Ranking minibinder variants against an HK97 gp10 family phage protein

The target is an HK97 gp10 family phage protein from Phenylobacterium sp., or possibly one domain of it. Its site combines an exposed strand edge with a largely hydrophobic helical surface, bordered by arginines and a lysine.

Target sequence: MAKMTNLERRIARMNSFPAQIQAAVEGQLEKEVHSMVAAMKRAAPVSDFEDQPGELRDSITAYRVPGRPAAWRIIVGARDKKGRLYGSYVEFGHNKADGSRAPASPFFWPTYRARQKKLRGRILAPARKLIRQMFPKPPKV

Starting binder, 64 residues: QPKPNVKDDKKNLILELDAEDATEGLKGIYARNLDYSKRIEAGDEEAIKEAAEFEEAVEADDAQ

The two are predicted to dock like this:
Amino acid sequence: MAKMTNLERRIARMNSFPAQIQAAVEGQLEKEVHSMVAAMKRAAPVSDFEDQPGELRDSITAYRVPGRPAAWRIIVGARDKKGRLYGSYVEFGHNKADGSRAPASPFFWPTYRARQKKLRGRILAPARKLIRQMFPKPPKV
Amino acid sequence: QPKPNVKDDKKNLILELDAEDATEGLKGIYARNLDYSKRIEAGDEEAIKEAAEFEEAVEADDAQ
Repeated sequence: MAKMTNLERRIARMNSFPAQIQAAVEGQLEKEVHSMVAAMKRAAPVSDFEDQPGELRDSITAYRVPGRPAAWRIIVGARDKKGRLYGSYVEFGHNKADGSRAPASPFFWPTYRARQKKLRGRILAPARKLIRQMFPKPPKV
Repeated sequence: QPKPNVKDDKKNLILELDAEDATEGLKGIYARNLDYSKRIEAGDEEAIKEAAEFEEAVEADDAQ
């Protein structure tokens, strides 16, 4: 066999990134997405736009971005009688037809902001544990 | 591909979460651990110290 160069060895090591570590990241991302959706559902109000209570809450869903295995979207899919998405009117507030104001009842962005600081660390924790297990410290002398 | 809405695309509540940048960071961490492991096997005592410092930096980043 031909001897590999230093550059070729480094590229091969990077390209050998274990599928197990990749799967741990993807699996934890999915868990964190569903946890965030659950928190948004708990924060979601009953709205005047709804025909039945809980339509807004139940419309909060997530899906994996097509072609991007480590990317997810969270959406609010509730629509009014005219087919318009109304989640933002609930989130930010709106003027009603009768001249009164429906104040903001935020449920989406504050939930994300409250969880944002630790989100990356939680997503990476299982993968970092695997890496530590693969490369244990030598014993102290 | 879902169409976001019929009237106000600018106000849709959509949040995209990805681990693509985080995964690239893990590739770097894995590659460095592999390199330290090989240097330690070869008797490079400085690599032991460097690996410990690197691990502390990684753990500090996890705490944020």

At the start, the binder's second strand pairs with the target backbone at W72, I74 and V76. Its first helix lies across target F17, L124 and F135, and its second brings acidic side chains to target R128 and K137. Nothing here is measured at the bench: the structures are predicted, and each outcome is a computed judgment of the interface.

1. I14L, in the binder's second strand, scores level with the starting design and is not kept. Isoleucine rests against target I75, and leucine holds that contact while also reaching target R73. Elsewhere, binder D62 loses its salt bridge to target R128. The branching of the side chain seems to matter little here.

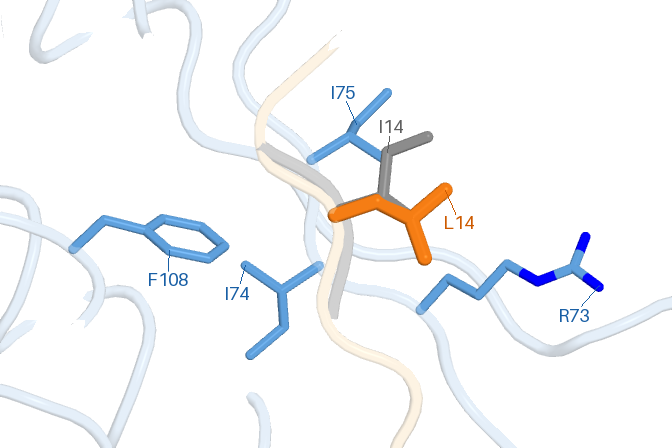
The I14L edit, with the old side chain in gray, the new one in orange, and target R73, I74, I75 and F108 in blue. Throughout, dashed lines are the polar contacts of just the one model drawn; the text follows the consensus of the predictions, so the two can differ.

2. L13N, one position earlier, is computed to be unfavorable, so the starting design stands. Leucine sits in a pocket formed by target V76, G87, S88, E91, F107 and F108. Asparagine preserves the backbone pairing and hydrogen bonds to the target S88 backbone, but no longer reaches E91 or F107. It is probably too short a polar group to make up for the lost packing.

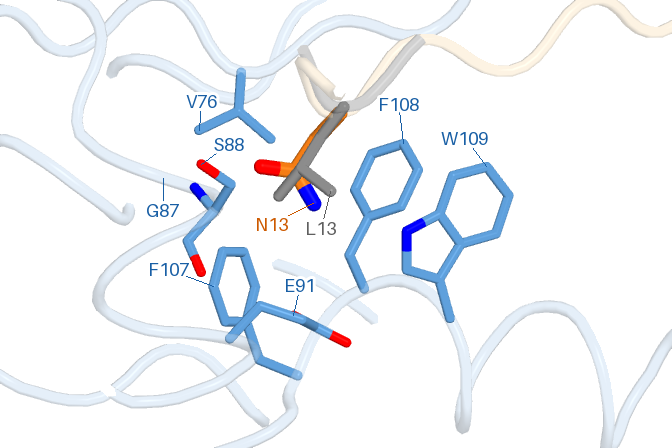
L13N among target V76, G87, S88, E91, F107 and F108.

3. P2L+D62E gives a predicted gain and becomes the best design so far. In the binder's opening loop, proline has no lasting partner, whereas leucine lies against target L119 and R120. In the second helix, glutamate keeps the salt bridge that aspartate makes with target R128. Either the added hydrophobic contact or the longer acid could be responsible, and this mutant cannot separate them.

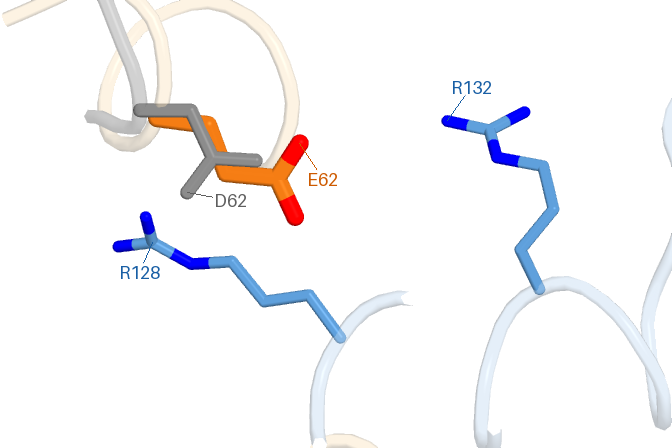
D62E beside target R128 and R132, with the old binder superimposed on the new pose.

4. N33K, in the first helix, scores above the best design so far and is carried forward. Asparagine touches only target F135, while lysine spans both I131 and F135. The benefit plausibly comes from lysine's long aliphatic stem, which suits these nonpolar neighbors. Farther off, binder V6 and D8 pick up contacts with target Y112 and W109, respectively.

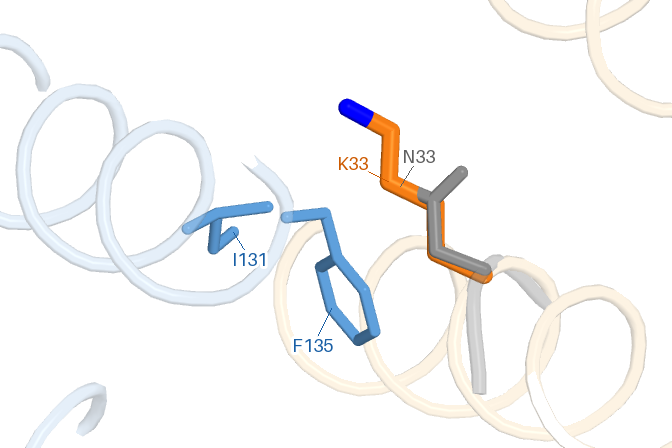
N33K with target I131 and F135.

5. E16V, in the second strand, is predicted to be tolerated, without an advantage that would carry it forward. Glutamate forms salt bridges with target R68 and R73 and touches V65, while valine retains only packing against R73. Those charge pairs may be worth little, or valine's preference for strands may offset their loss.

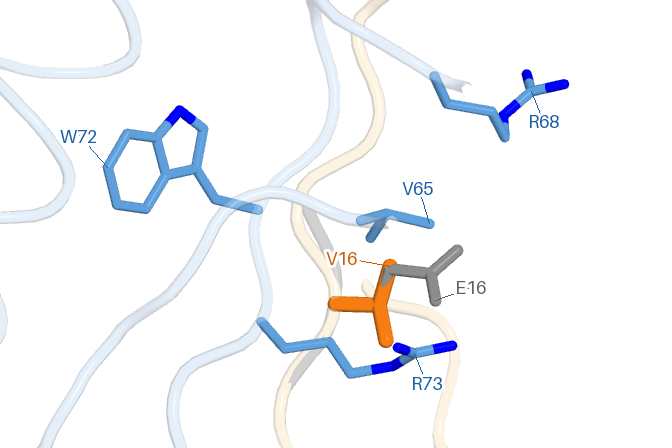
E16V near target V65, R68, W72 and R73.

6. E16H leaves the prediction essentially unchanged, and glutamate stays. Histidine lies against target R73 and hydrogen bonds to it, giving up both salt bridges. Taken with valine, this suggests that binder position 16 does not need a negative charge despite its basic surroundings.

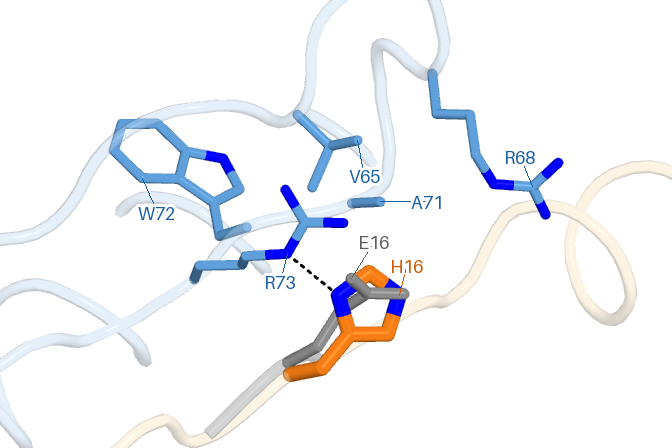
E16H near target V65, R68, A71, W72 and R73.

7. K3P, in the opening loop, is computed to be neutral and is set aside. Lysine leans on target R120, and proline finds no regular partner. The backbone hydrogen bond from binder L2 to that arginine also goes. A contact between two positively charged side chains probably offers little to lose.

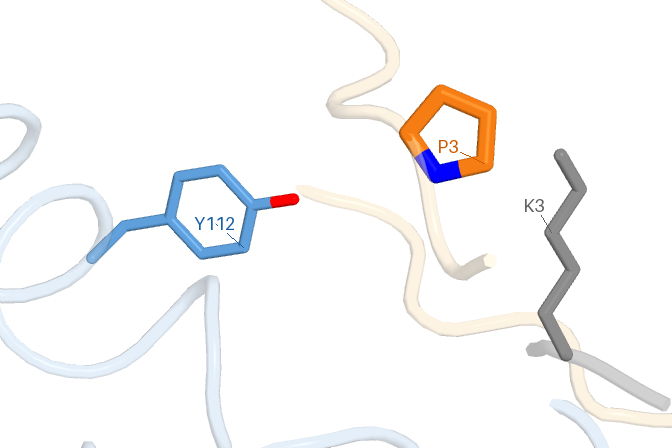
K3P and target Y112, with the old binder overlaid on the new pose.

8. K27L, in the first helix, brings a large predicted loss and is dropped. In the best design so far, lysine lies along target P18 and Q22 and hydrogen bonds to Q22. Leucine cannot make that bond and instead meets target R13, S16 and F17. The change of partners suggests that lysine helps set how this helix sits on the target.

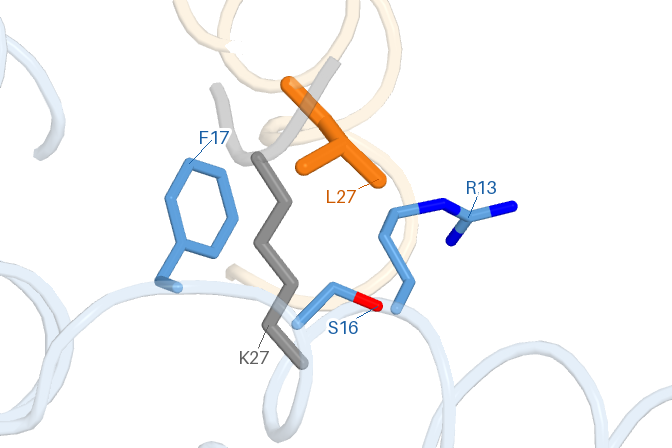
K27L with target R13, S16 and F17, the old binder superimposed on the new pose.

9. K3D scores about the same as the best design so far, which keeps its lysine. Aspartate gives up the contact with target R120 and forms no stable salt bridge in return, although binder P4 now touches target Y112. As with proline, the side chain at this position appears to count for little.

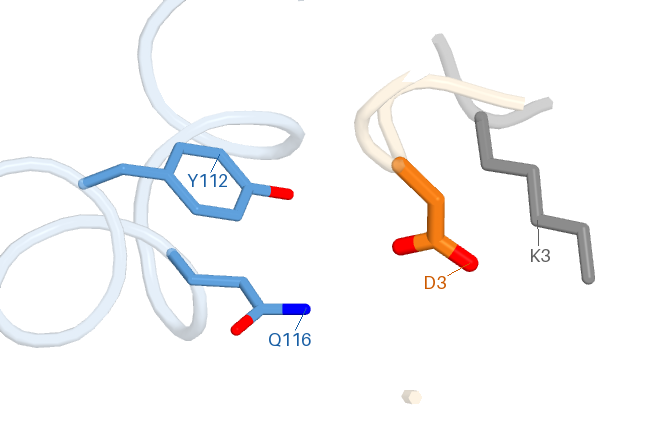
K3D with target Y112 and Q116, the old binder overlaid on the new pose.

10. A19L, in the loop between the second strand and first helix, yields neither a predicted gain nor a loss and is not retained. Both residues make a backbone hydrogen bond with target A70, and leucine adds hydrophobic contacts with target L29, I123 and L124. Binder L2, V6 and D8 meanwhile lose contacts, which may cancel any benefit of the extra packing.

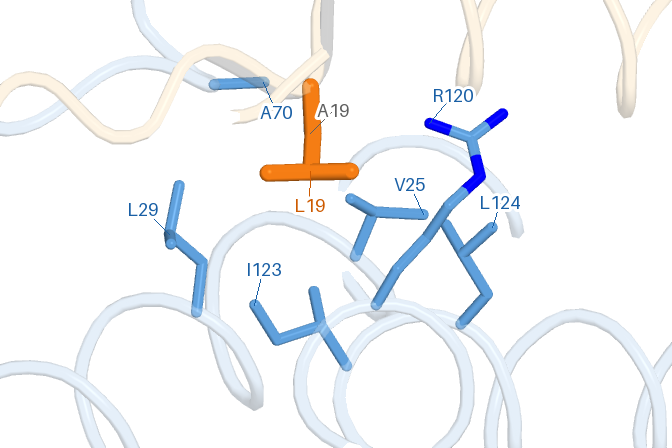
A19L among target V25, L29, A70, R120, I123 and L124.

11. D8E, in the first strand, is predicted to be advantageous and joins the best design so far. Aspartate already touches target W109, and glutamate, one methylene longer, keeps that contact while forming a salt bridge with target R113. The extra reach is a likely explanation. In addition, binder P4 settles against target I123 and L124, and binder K10 gains a backbone hydrogen bond to target W109.

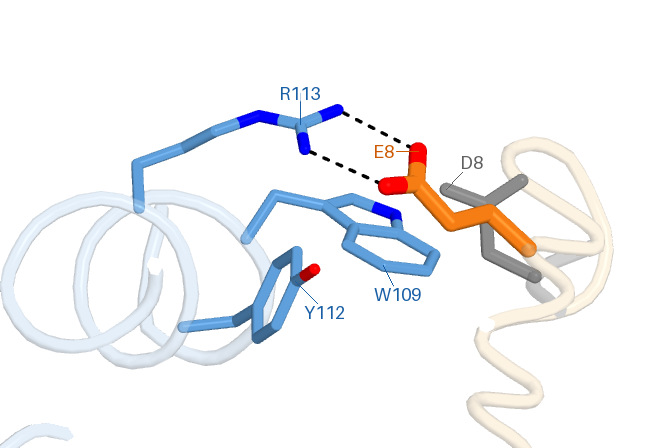
D8E beside target W109, Y112 and R113.

12. K27L, now made in the design carrying E8, is expected to give a much weaker binder, and lysine stays. The contacts with target P18 and Q22 again disappear, hydrogen bond included, leaving leucine against target F17. Binder K3 and P4 also come away from target R120. A large penalty in two backgrounds strengthens the case for lysine as a polar anchor.

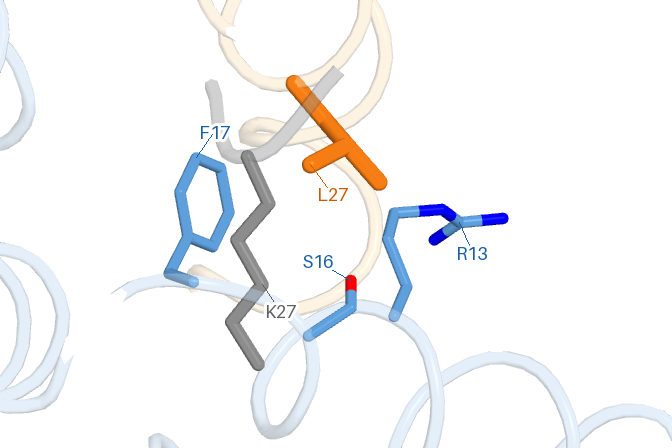
K27L near target R13, S16 and F17, with the old binder placed on the new pose.

13. I14M makes no appreciable difference to the prediction and is not adopted. Like leucine earlier, methionine keeps the contact with target I75 and extends to R73. Target R68 trades its salt bridge with binder E16 for one with binder D21. All the hydrophobic side chains tried here seem to serve equally well.

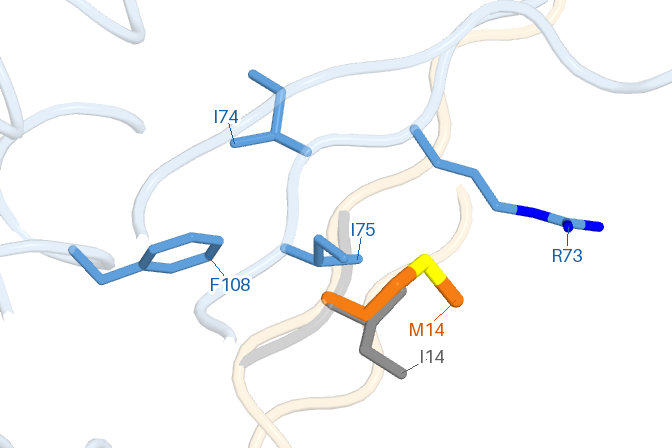
I14M with target R73, I74, I75 and F108.

14. D18P+K33E is predicted to be severely damaging, and neither edit is kept. At the end of the second strand, aspartate forms a salt bridge with target R68 and rests on A71, whereas proline only grazes target R68, A70 and A71. Proline also lacks a backbone NH and may distort the strand. In the first helix, glutamate keeps lysine's contact with target F135 but loses I131. Either edit, or both, could account for the loss.

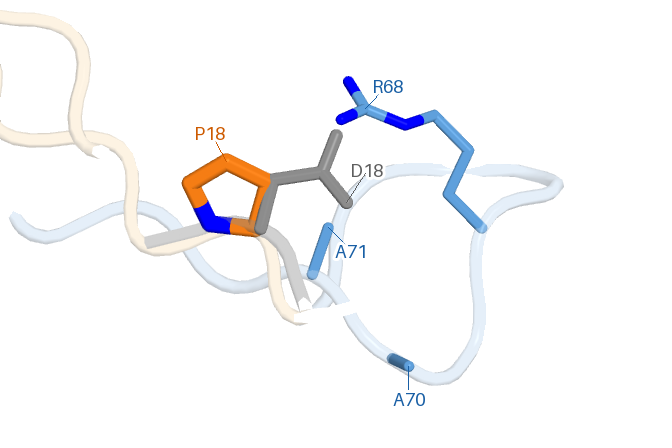
D18P beside target R68, A70 and A71.

15. D61E, in the second helix, scores on a par with the best design so far, so aspartate remains. Both acids form a salt bridge with target R128, and the other contacts are unchanged. Extra length presumably adds nothing when the shorter side chain already reaches its partner.

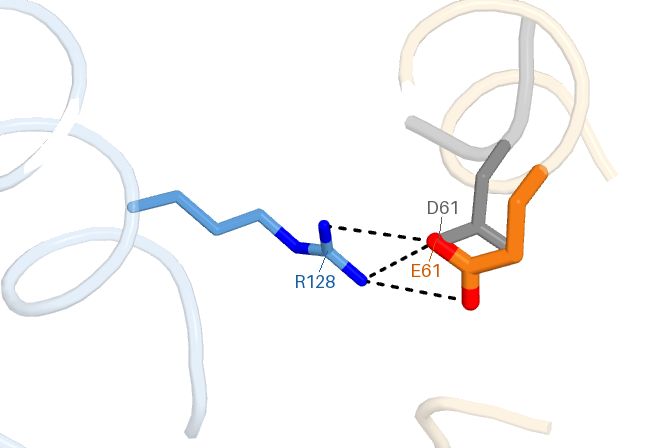
D61E with target R128.

16. L13Q is predicted to be tolerated, though with no gain, and leucine is retained. Glutamine gives up packing against target F92, F107 and W109, but hydrogen bonds to target E91 and the backbone of G87 and S88. Asparagine, unfavorable in the starting background, bonds only to S88 among these. The longer amide may satisfy enough of the pocket's polar groups to repay the lost aromatic contacts.

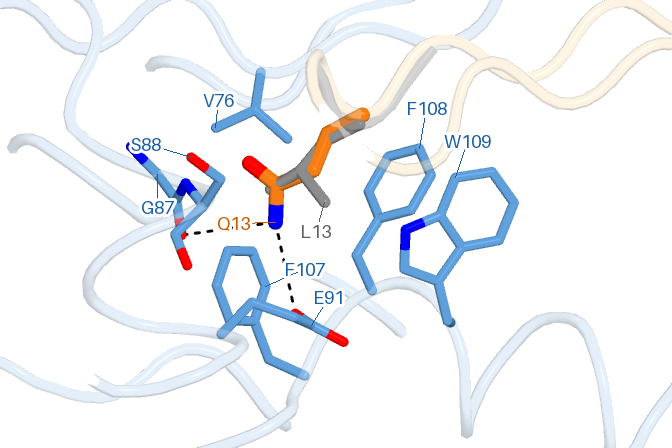
L13Q among target V76, G87, S88, E91, F107, F108 and W109.

17. L34K, in the first helix, has no clear computed effect and is left out. Leucine touches target M14 and F135, while lysine keeps only F135. Its aliphatic stem probably stands in for leucine against the ring, and the methionine contact appears dispensable.

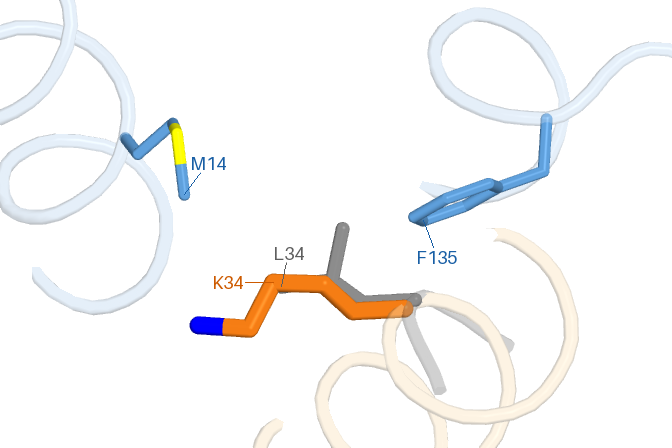
L34K with target M14 and F135.

The best design overall is mutant 11, which carries P2L+D8E+N33K+D62E. It scores far above the starting design, and its interface is predicted with confidence.

Final binder: QLKPNVKEDKKNLILELDAEDATEGLKGIYARKLDYSKRIEAGDEEAIKEAAEFEEAVEADEAQ

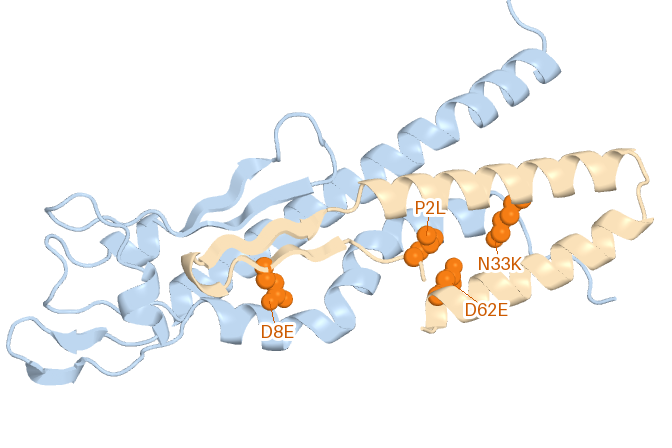
The whole final complex, with the target in pale blue, the binder in pale orange, and side chains that differ from the start as orange spheres.

The predictions favor a binder that pairs a strand with the target's W72 to V76 edge and lays a helix across the neighboring hydrophobic surface. Binder L13, L15 and L17 supply much of the strand's packing, and L26 and Y30 much of the helix's, although of these only position 13 is varied. There, leucine or a glutamine able to hydrogen bond within the pocket is suitable. In the first helix, the predictions favor lysine at 27, bonding to target Q22, and lysine at 33, lying across target I131 and F135.

Around that core, they favor acids that reach the target's arginines: glutamate at binder position 8 for target R113, and either acid at 61 for target R128. Binder L2 and E62 are supported only as a pair, and E62 finishes with salt bridges to target R128 and R132. Binder position 14 accepts several hydrophobic side chains, and 3, 16, 19 and 34 tolerate the alternatives tried. The predictions argue against asparagine at 13 and, more strongly, against leucine at 27 or proline at 18 combined with glutamate at 33.